# Shaping a nanobody against a Streptomyces RelE/ParE toxin

At the very end of the target's chain sits a phenylalanine, its aromatic ring forming a hydrophobic patch with two valines. Beside it lies a charged surface of arginines and acidic residues. The target is a Streptomyces RelE/ParE family toxin from a type II toxin-antitoxin system, and the binder is a 126-residue nanobody.

Target sequence: MSRRRLQYAPPADQARDAMETALRTRFDAGMRRLADDPYGHGSAAIDKDRERREATVAGVVIRYYVSESVLTVTVVRIVYF

Starting nanobody: QVQLVESGGGLVQPGGSLRLSCAASGFSFSDSNVVYTGWFRQAPGQGLEAVAAIAGITGATYYADSVKGRFTISRDNSKNTLYLQMNSLRAEDTAVYYCAAAIESDDDGRNLEYYWGQGTLVTVSS

Predicted starting complex, target first:
Amino acid sequence: MSRRRLQYAPPADQARDAMETALRTRFDAGMRRLADDPYGHGSAAIDKDRERREATVAGVVIRYYVSESVLTVTVVRIVYF
Amino acid sequence: QVQLVESGGGLVQPGGSLRLSCAASGFSFSDSNVVYTGWFRQAPGQGLEAVAAIAGITGATYYADSVKGRFTISRDNSKNTLYLQMNSLRAEDTAVYYCAAAIESDDDGRNLEYYWGQGTLVTVSS
Repeated sequence: MSRRRLQYAPPADQARDAMETALRTRFDAGMRRLADDPYGHGSAAIDKDRERREATVAGVVIRYYVSESVLTVTVVRIVYF
Repeated sequence: QVQLVESGGGLVQPGGSLRLSCAASGFSFSDSNVVYTGWFRQAPGQGLEAVAAIAGITGATYYADSVKGRFTISRDNSKNTLYLQMNSLRAEDTAVYYCAAAIESDDDGRNLEYYWGQGTLVTVSS
């Protein structure tokens, strides 16, 4: 059984690419941990949809989907100030 | 239409306290399309600095290192207001403070819109 793949929708991918190198390094490390436990501590469901989630990784707010049928975590929103 | 209006700025001595308020209209801070809300500041001759923010669903907070332990962000959904409690103020905290919100668009949910208030001046001076 494979661990969940991370993928980024285009707007999220662009926001990730725009991060300063130090932030992106910490963010990527945190995202690997999130993919291993996408329902874990610090994550919350949006609008009672267990598979639509929000979390904070390295001070960056993300919104993402978890698909168990194809074992993916798809990041659709990245917001940092 | 979305508006953010800051208040509570003013002149204060070093070591003093101020509480900033940001009243929102046209949306609720409790709406699930609100992703992140927070405070930025801009000192004279400087760029814009993120000060503190709060995540829309989880309520997780972020603080710049320069303000950790001194500033507290909070929101009161019943008053639709975001707050910044500023304690132990220093001269380097002098800036115009802006309230901001990142909100997902209602049209198709694919767009993220950023809204800003007009700012409130905080001056920390002897």

All structures and binding outcomes here are computed predictions, not measurements. Numbering runs sequentially along each chain, without an antibody scheme.

Initially, the nanobody's three binding loops divide the polar contacts: CDR1 meets the toxin's Asp47 and Arg63, CDR2 meets Glu54, and CDR3 meets Arg63 and Arg77. Loop and framework residues gather around the toxin's Phe81. Each design makes substitutions in the best nanobody so far, called the reference.

## Design 1: glycine 38 to glutamate, isoleucine 57 to valine

With Glu38 and Val57, predicted binding is much weaker. Gly38 has no stable contact, while Ile57 lies against the toxin's Glu54 and makes a backbone hydrogen bond to it. The variant cannot be placed reliably on the target, so contacts cannot show which substitution is responsible.

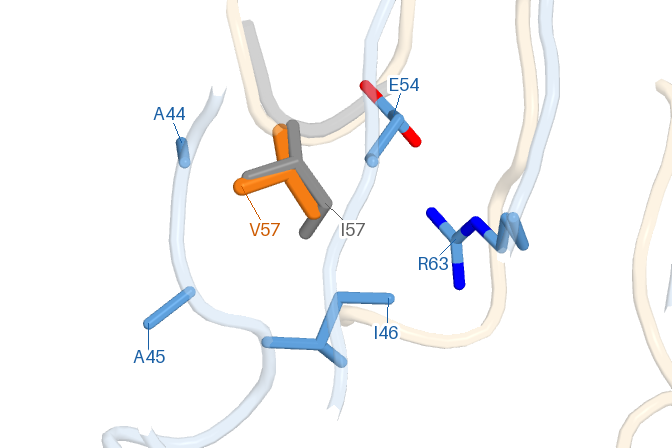
Isoleucine 57 to valine near the toxin's Ile46 and Glu54, with the old side chain gray, the new one orange and target residues blue. These views use one predicted model apiece and draw its polar contacts as dashes; the text goes by what most predictions agree on, which may be fewer bonds.

## Design 2: tyrosine 62 to asparagine, arginine 110 to aspartate

The nanobody carrying Asn62 and Asp110 is predicted to bind more tightly and becomes the reference. Contacts hardly explain this: Asn62 only grazes the toxin's Gly59, position 110 loses its backbone hydrogen bond to Arg77, and the nanobody's Thr58 loses a bond to Glu54. A negative charge may suit the toxin's nearby arginine, but neither substitution is tested alone.

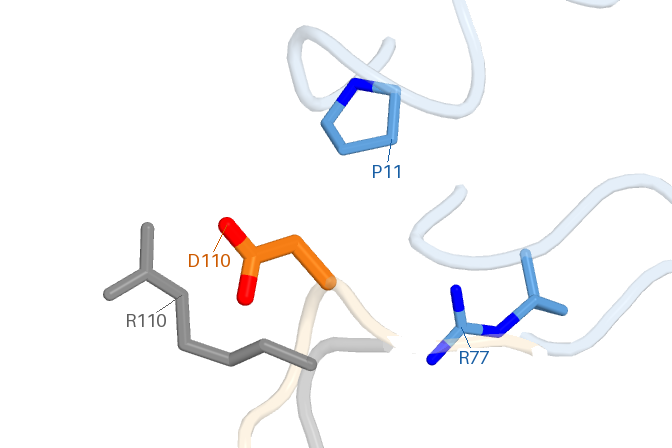
Arginine 110 to aspartate beside the toxin's Pro11 and Arg77.

## Design 3: threonine 58 to asparagine, tyrosine 114 to leucine

Pairing Asn58 with Leu114 is predicted to be very damaging. Asn58 gains hydrogen bonds to the toxin's Gly42 and Thr56 but stops packing against Glu54, while Leu114 still meets Phe81. The extra bonds may be a poor trade for threonine's fit.

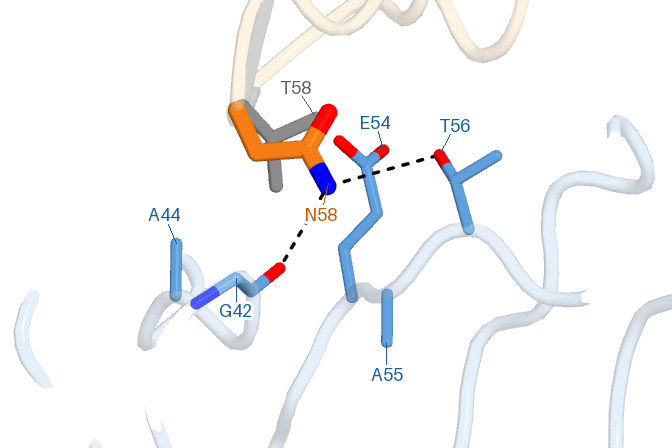
Threonine 58 to asparagine among the toxin's Gly42, Glu54 and Thr56.

## Design 4: isoleucine 57 to arginine, alanine 102 to phenylalanine

Arg57 and Phe102 together make predicted binding much weaker. Arg57 adds a hydrogen bond to the toxin's Ala45 backbone and Phe102 rests on Val79, but the nanobody's Tyr114 leaves the toxin's Phe81. Either larger side chain could be unsettling its neighbours.

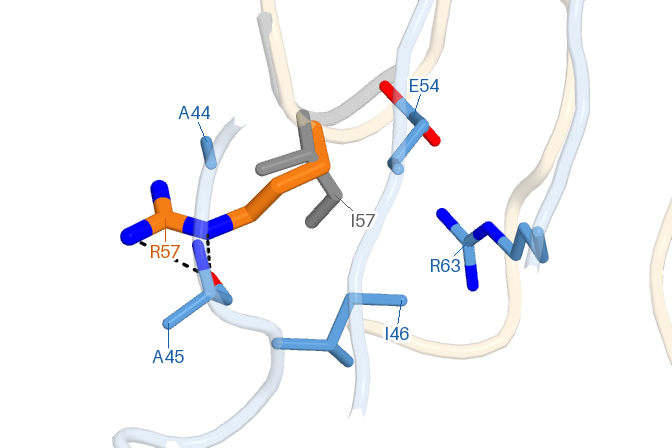
Isoleucine 57 to arginine near the toxin's Ala45 and Glu54.

## Design 5: serine 32 to glutamine, aspartate 110 to tyrosine

The design with Gln32 and Tyr110 is predicted to bind more weakly. Gln32 bonds to the backbone of the toxin's Asp47, and Tyr110 makes a backbone bond to Arg77. However, CDR3 loses a negative charge and its packing against the toxin's Val79 and Phe81, which may outweigh those contacts.

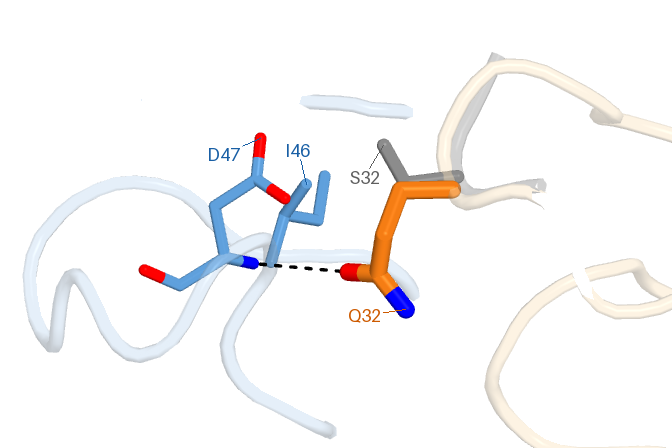
Serine 32 to glutamine beside the toxin's Ile46 and Asp47.

## Design 6: tyrosine 36 to alanine

Trimming Tyr36 to alanine is predicted to be advantageous, and the substitution is kept. This CDR1 tyrosine bonds to the toxin's Gly59 backbone and touches Val61, Val79, Tyr80 and Phe81, whereas alanine reaches only Phe81. The nanobody's Ala102 now settles against the toxin's Val79, suggesting that the ring, for all its contacts, crowds the interface.

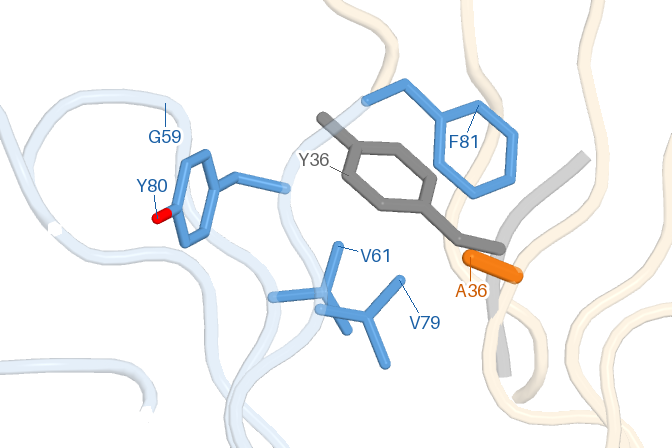
Tyrosine 36 to alanine by the toxin's Gly59, Val79 and Phe81.

## Design 7: asparagine 111 to lysine

Lysine at 111 is predicted to be tolerated, without improving on the reference. Either residue merely brushes the toxin's Arg77, which probably explains the indifference.

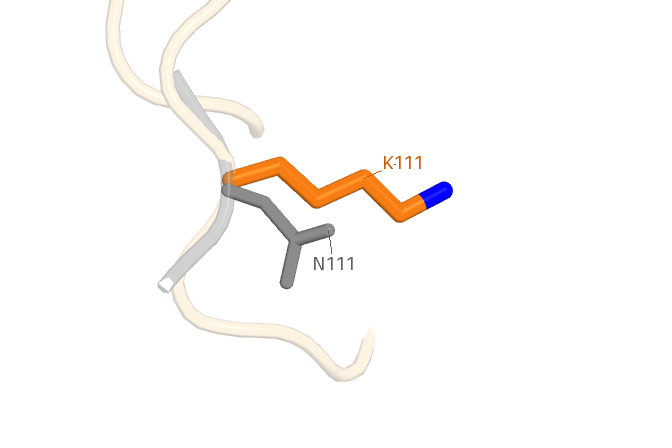
Asparagine 111 to lysine, with no target residue close enough to draw.

## Design 8: alanine 53 to tryptophan, alanine 100 to isoleucine, asparagine 111 to lysine, glutamate 113 to tyrosine

Predicted binding is stronger with Trp53, Ile100, Lys111 and Tyr113, and all four enter the reference. Trp53 keeps alanine's contact with the toxin's Phe81 and adds a hydrogen bond to the Gly59 backbone. The other three make little or no contact.

Elsewhere, the nanobody's Glu104 gains a salt bridge to Arg52, its Val35 reaches Arg77 and its Tyr114 returns to Phe81. The whole interface may be seated better, though no single substitution can take the credit.

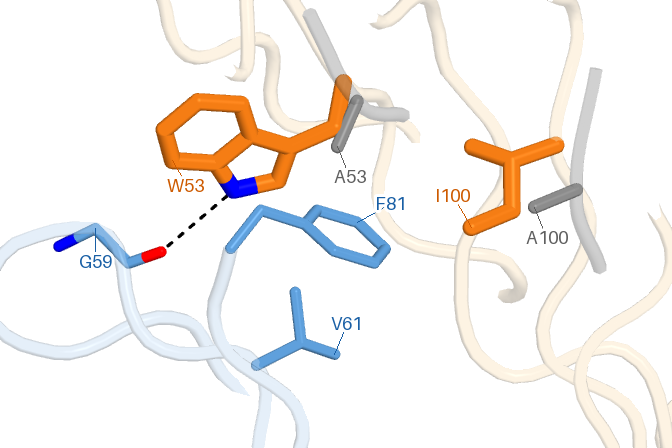
Alanine 53 to tryptophan and alanine 100 to isoleucine around the toxin's Gly59, Val61 and Phe81.

## Design 9: asparagine 33 to glutamate, valine 35 to glutamate, isoleucine 57 to arginine, alanine 102 to methionine

Combining Glu33, Glu35, Arg57 and Met102 is predicted to be severely damaging, and no dependable bound arrangement emerges. In the reference, Val35 lies against the toxin's Arg63, Arg77 and Val79, and Ile57 against its Ile46 and Glu54. Putting charges at these two packing positions is a plausible cause.

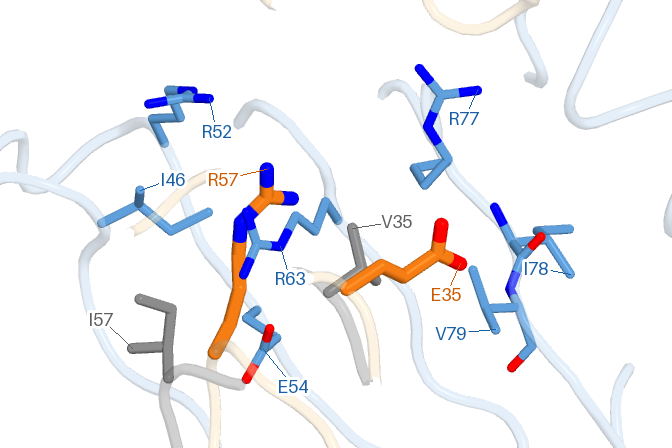
Valine 35 to glutamate and isoleucine 57 to arginine, overlaid on the reference pose near the toxin's Glu54, Arg63 and Arg77.

## Design 10: serine 32 to glycine, isoleucine 57 to leucine, leucine 112 to arginine, tyrosine 114 to alanine

With Gly32, Leu57, Arg112 and Ala114, the nanobody is predicted to bind far more weakly. Leu57 preserves isoleucine's contacts, but Gly32 loses the hydrogen bond to the toxin's Asp47, and positions 112 and 114 let go of its Arg77, Val79 and Phe81. Several losses could contribute.

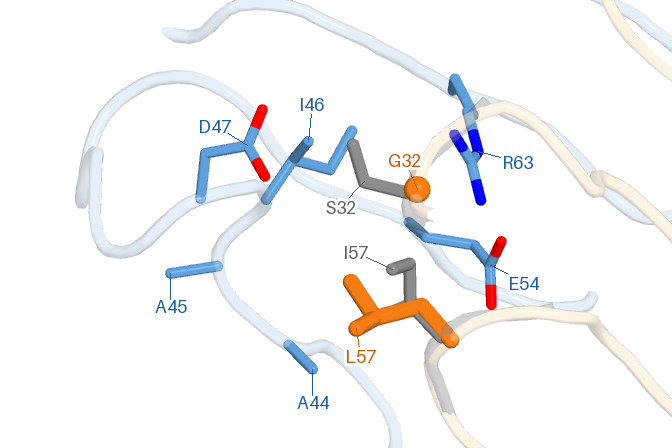
Isoleucine 57 to leucine and serine 32 to glycine near the toxin's Ile46, Asp47 and Glu54.

## Design 11: tryptophan 53 to isoleucine

Isoleucine at 53 leaves predicted binding about the same, so tryptophan stays. The bond to the toxin's Gly59 and some packing elsewhere disappear, but Ile53 touches both Val61 and Phe81, and the nanobody's Thr58 regains a bond to Glu54. These changes may roughly cancel.

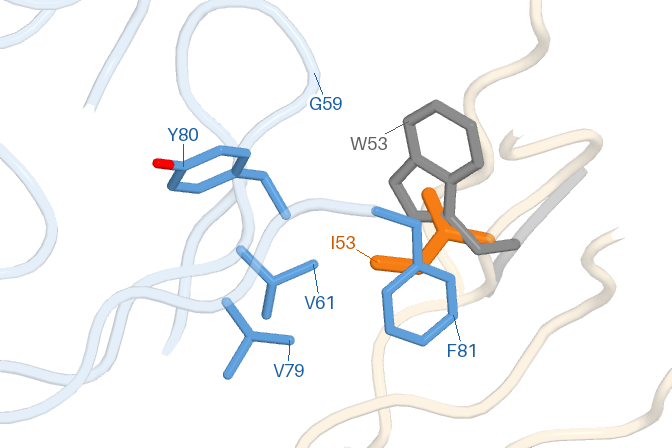
Tryptophan 53 to isoleucine by the toxin's Gly59, Val61 and Phe81.

## Design 12: alanine 60 to threonine, glycine 109 to glutamine

Thr60 and Gln109 are predicted to be tolerated, and the reference stands. Thr60 sits more snugly than alanine against the toxin's Thr56. Position 109 retains its backbone hydrogen bond to Arg77, which requires no particular side chain.

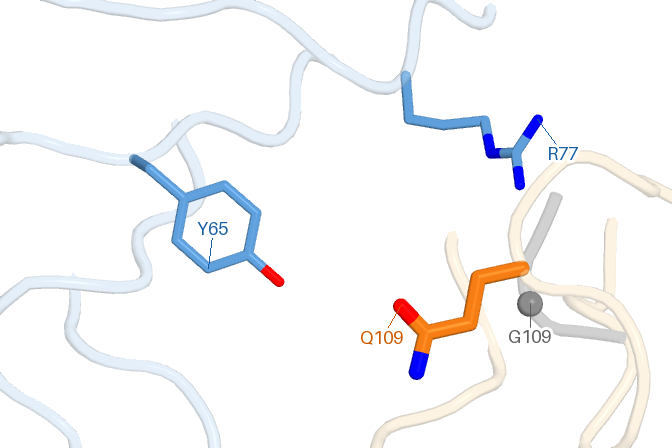
Glycine 109 to glutamine near the toxin's Tyr65 and Arg77.

## Design 13: leucine 112 to glycine

Replacing Leu112 with glycine makes predicted binding much weaker. The leucine lies across the toxin's Arg77 and Val79, and glycine holds neither. This lone substitution suggests that CDR3 needs a hydrophobic anchor here, although glycine may also loosen the loop.

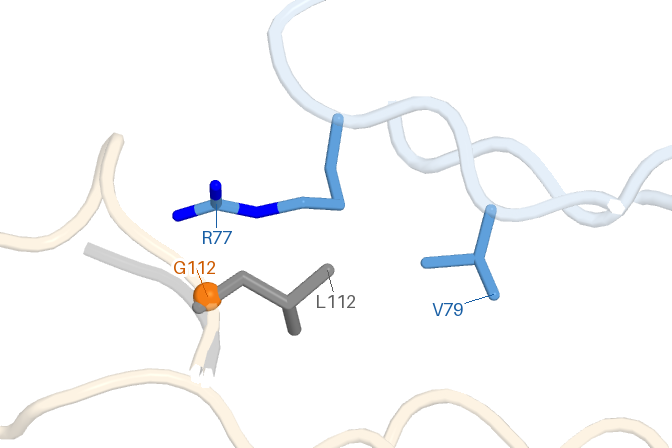
Leucine 112 to glycine beside the toxin's Arg77 and Val79.

## Design 14: valine 35 to tyrosine, tryptophan 53 to methionine, alanine 102 to isoleucine, lysine 111 to glutamate

The set of Tyr35, Met53, Ile102 and Glu111 is predicted to be damaging. Tyr35 keeps valine's partners, and Met53 and Ile102 both meet the toxin's Phe81. However, the bond to its Gly59, the salt bridge to Arg52 and the packing against Ile46 vanish, perhaps because added bulk shifts the fit.

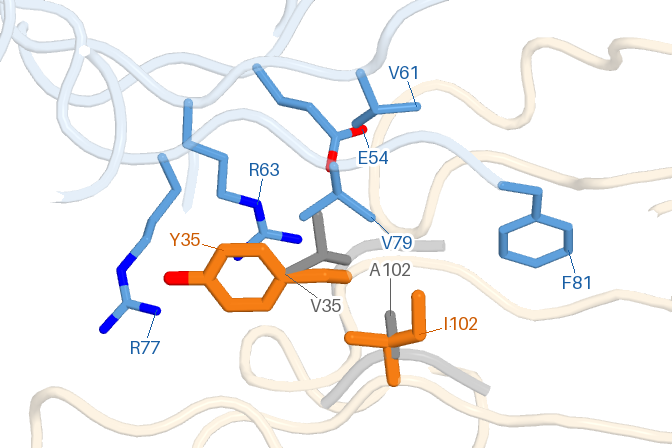
Valine 35 to tyrosine and alanine 102 to isoleucine near the toxin's Arg63, Val79 and Phe81.

## Design 15: tryptophan 53 to alanine, asparagine 62 to tyrosine, isoleucine 100 to alanine, aspartate 106 to glutamate

Predicted binding is weaker when Ala53, Tyr62 and Ala100 return alongside a new Glu106. Positions 53 and 62 both lose the toxin's Gly59, and the salt bridge to Arg52 breaks. Position 106 has no stable contact either way, so the reversions are the likelier cause.

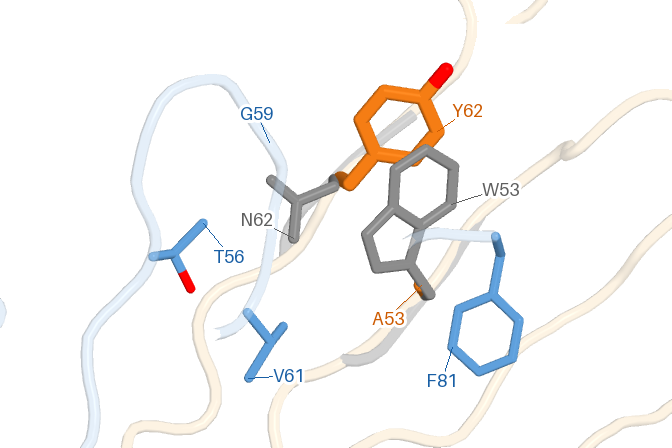
Tryptophan 53 to alanine and asparagine 62 to tyrosine around the toxin's Gly59 and Phe81.

## Design 16: threonine 58 to phenylalanine

Phenylalanine at 58 is predicted to be highly damaging. The backbone bond to the toxin's Glu54 survives, but the ring lies against Gly42 and Ala44 instead. Asparagine in design 3 also gives up the Glu54 packing, suggesting that this spot suits compact, branched threonine.

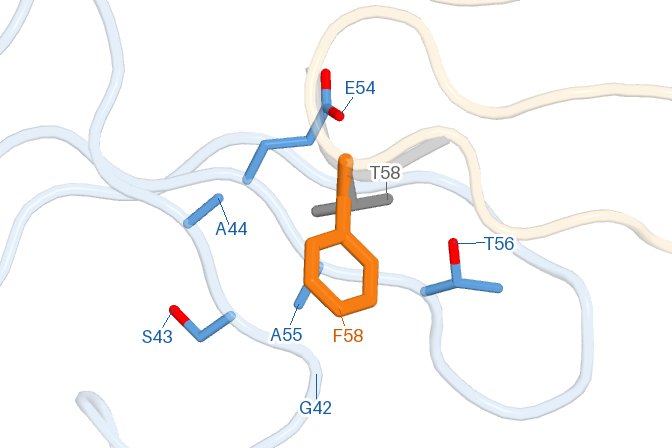
Threonine 58 to phenylalanine among the toxin's Gly42, Ala44 and Glu54.

## Design 17: alanine 36 to threonine, tyrosine 114 to leucine

With Thr36 and Leu114, predicted binding is essentially unchanged, and neither is kept. Thr36 still touches the toxin's Phe81, while Leu114 does not. That contact seems dispensable, which points to position 58 as the trouble in design 3.

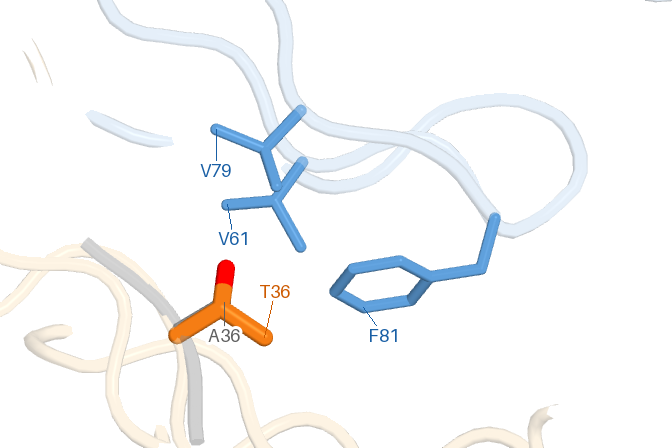
Alanine 36 to threonine by the toxin's Val61, Val79 and Phe81.

## Design 18: glycine 109 to glutamine

On its own, Gln109 is predicted to be tolerated, and the reference stays. This time the backbone bond to the toxin's Arg77 is absent. Design 12 retains it and fares similarly, so it probably contributes little.

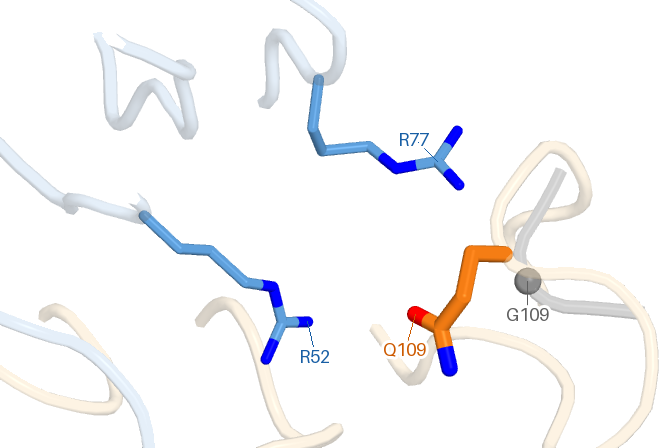
Glycine 109 to glutamine near the toxin's Arg52 and Arg77.

## Design 19: tyrosine 114 to isoleucine

The Ile114 variant is predicted to bind about as tightly as the reference and is not adopted. It gives up tyrosine's contact with the toxin's Phe81, whose other partners apparently suffice.

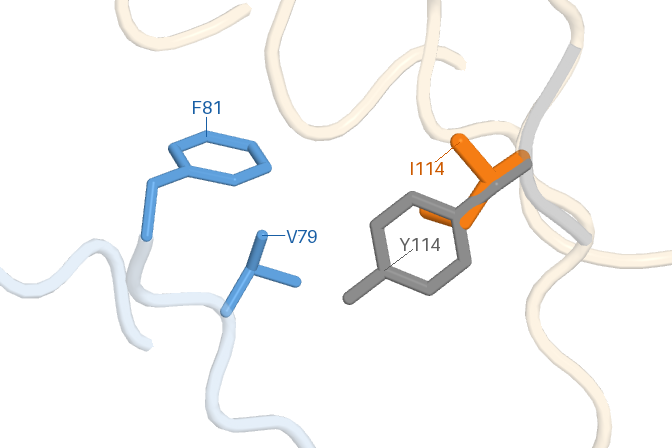
Tyrosine 114 to isoleucine near the toxin's Val79 and Phe81.

## The final nanobody

Design 8 is the best overall and is predicted to bind much more tightly than the starting nanobody, with a confidently modelled interface. It carries Asn62 and Asp110 from design 2, Ala36 from design 6, and its own Trp53, Ile100, Lys111 and Tyr113.

Final sequence: QVQLVESGGGLVQPGGSLRLSCAASGFSFSDSNVVATGWFRQAPGQGLEAVAWIAGITGATNYADSVKGRFTISRDNSKNTLYLQMNSLRAEDTAVYYCIAAIESDDDGDKLYYYWGQGTLVTVSS

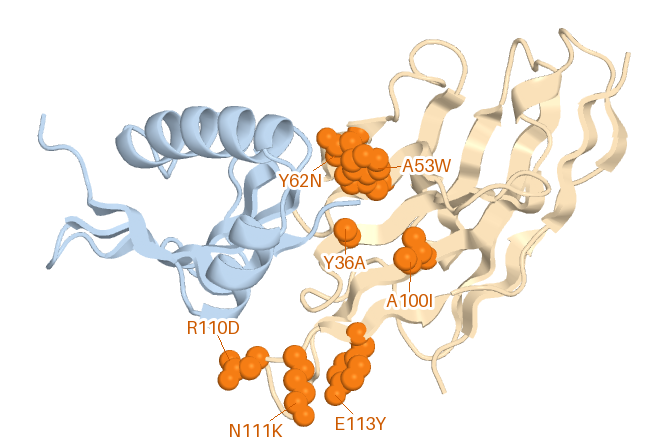
The final complex, with the toxin pale blue, the nanobody pale orange and side chains that differ from the start as orange spheres.

## What this target wants from a binder

Around the toxin's Phe81, the predictions favor hydrophobic cover without crowding. In the nanobody, that means a small residue at 36, either alanine or threonine, and a substantial nonpolar one at 53, either tryptophan or isoleucine. Framework residues Phe40 and Ala50 add to the cover, while position 114 is permissive.

At the toxin's Arg52, Arg63 and Arg77, the favored designs combine charge with packing. The nanobody's Glu104, never varied here, forms salt bridges to all three, and its Ser32 and Val34 make backbone bonds to Arg63. Its Val35 and Leu112 supply nonpolar surface against the toxin's Arg77 and Val79, with the clearest evidence for leucine. At the toxin's Glu54, the predictions favor keeping the nanobody's branched Ile57 and Thr58 and their backbone hydrogen bonds.

The predictions argue against removing the side chain at nanobody position 112 or enlarging the one at 58. Charges at 35, 57 and 112 also look unfavorable, though they appear only alongside other substitutions. Extra contacts alone are a poor guide: the models seem to favor side chains that fit their space and leave the main anchors in place.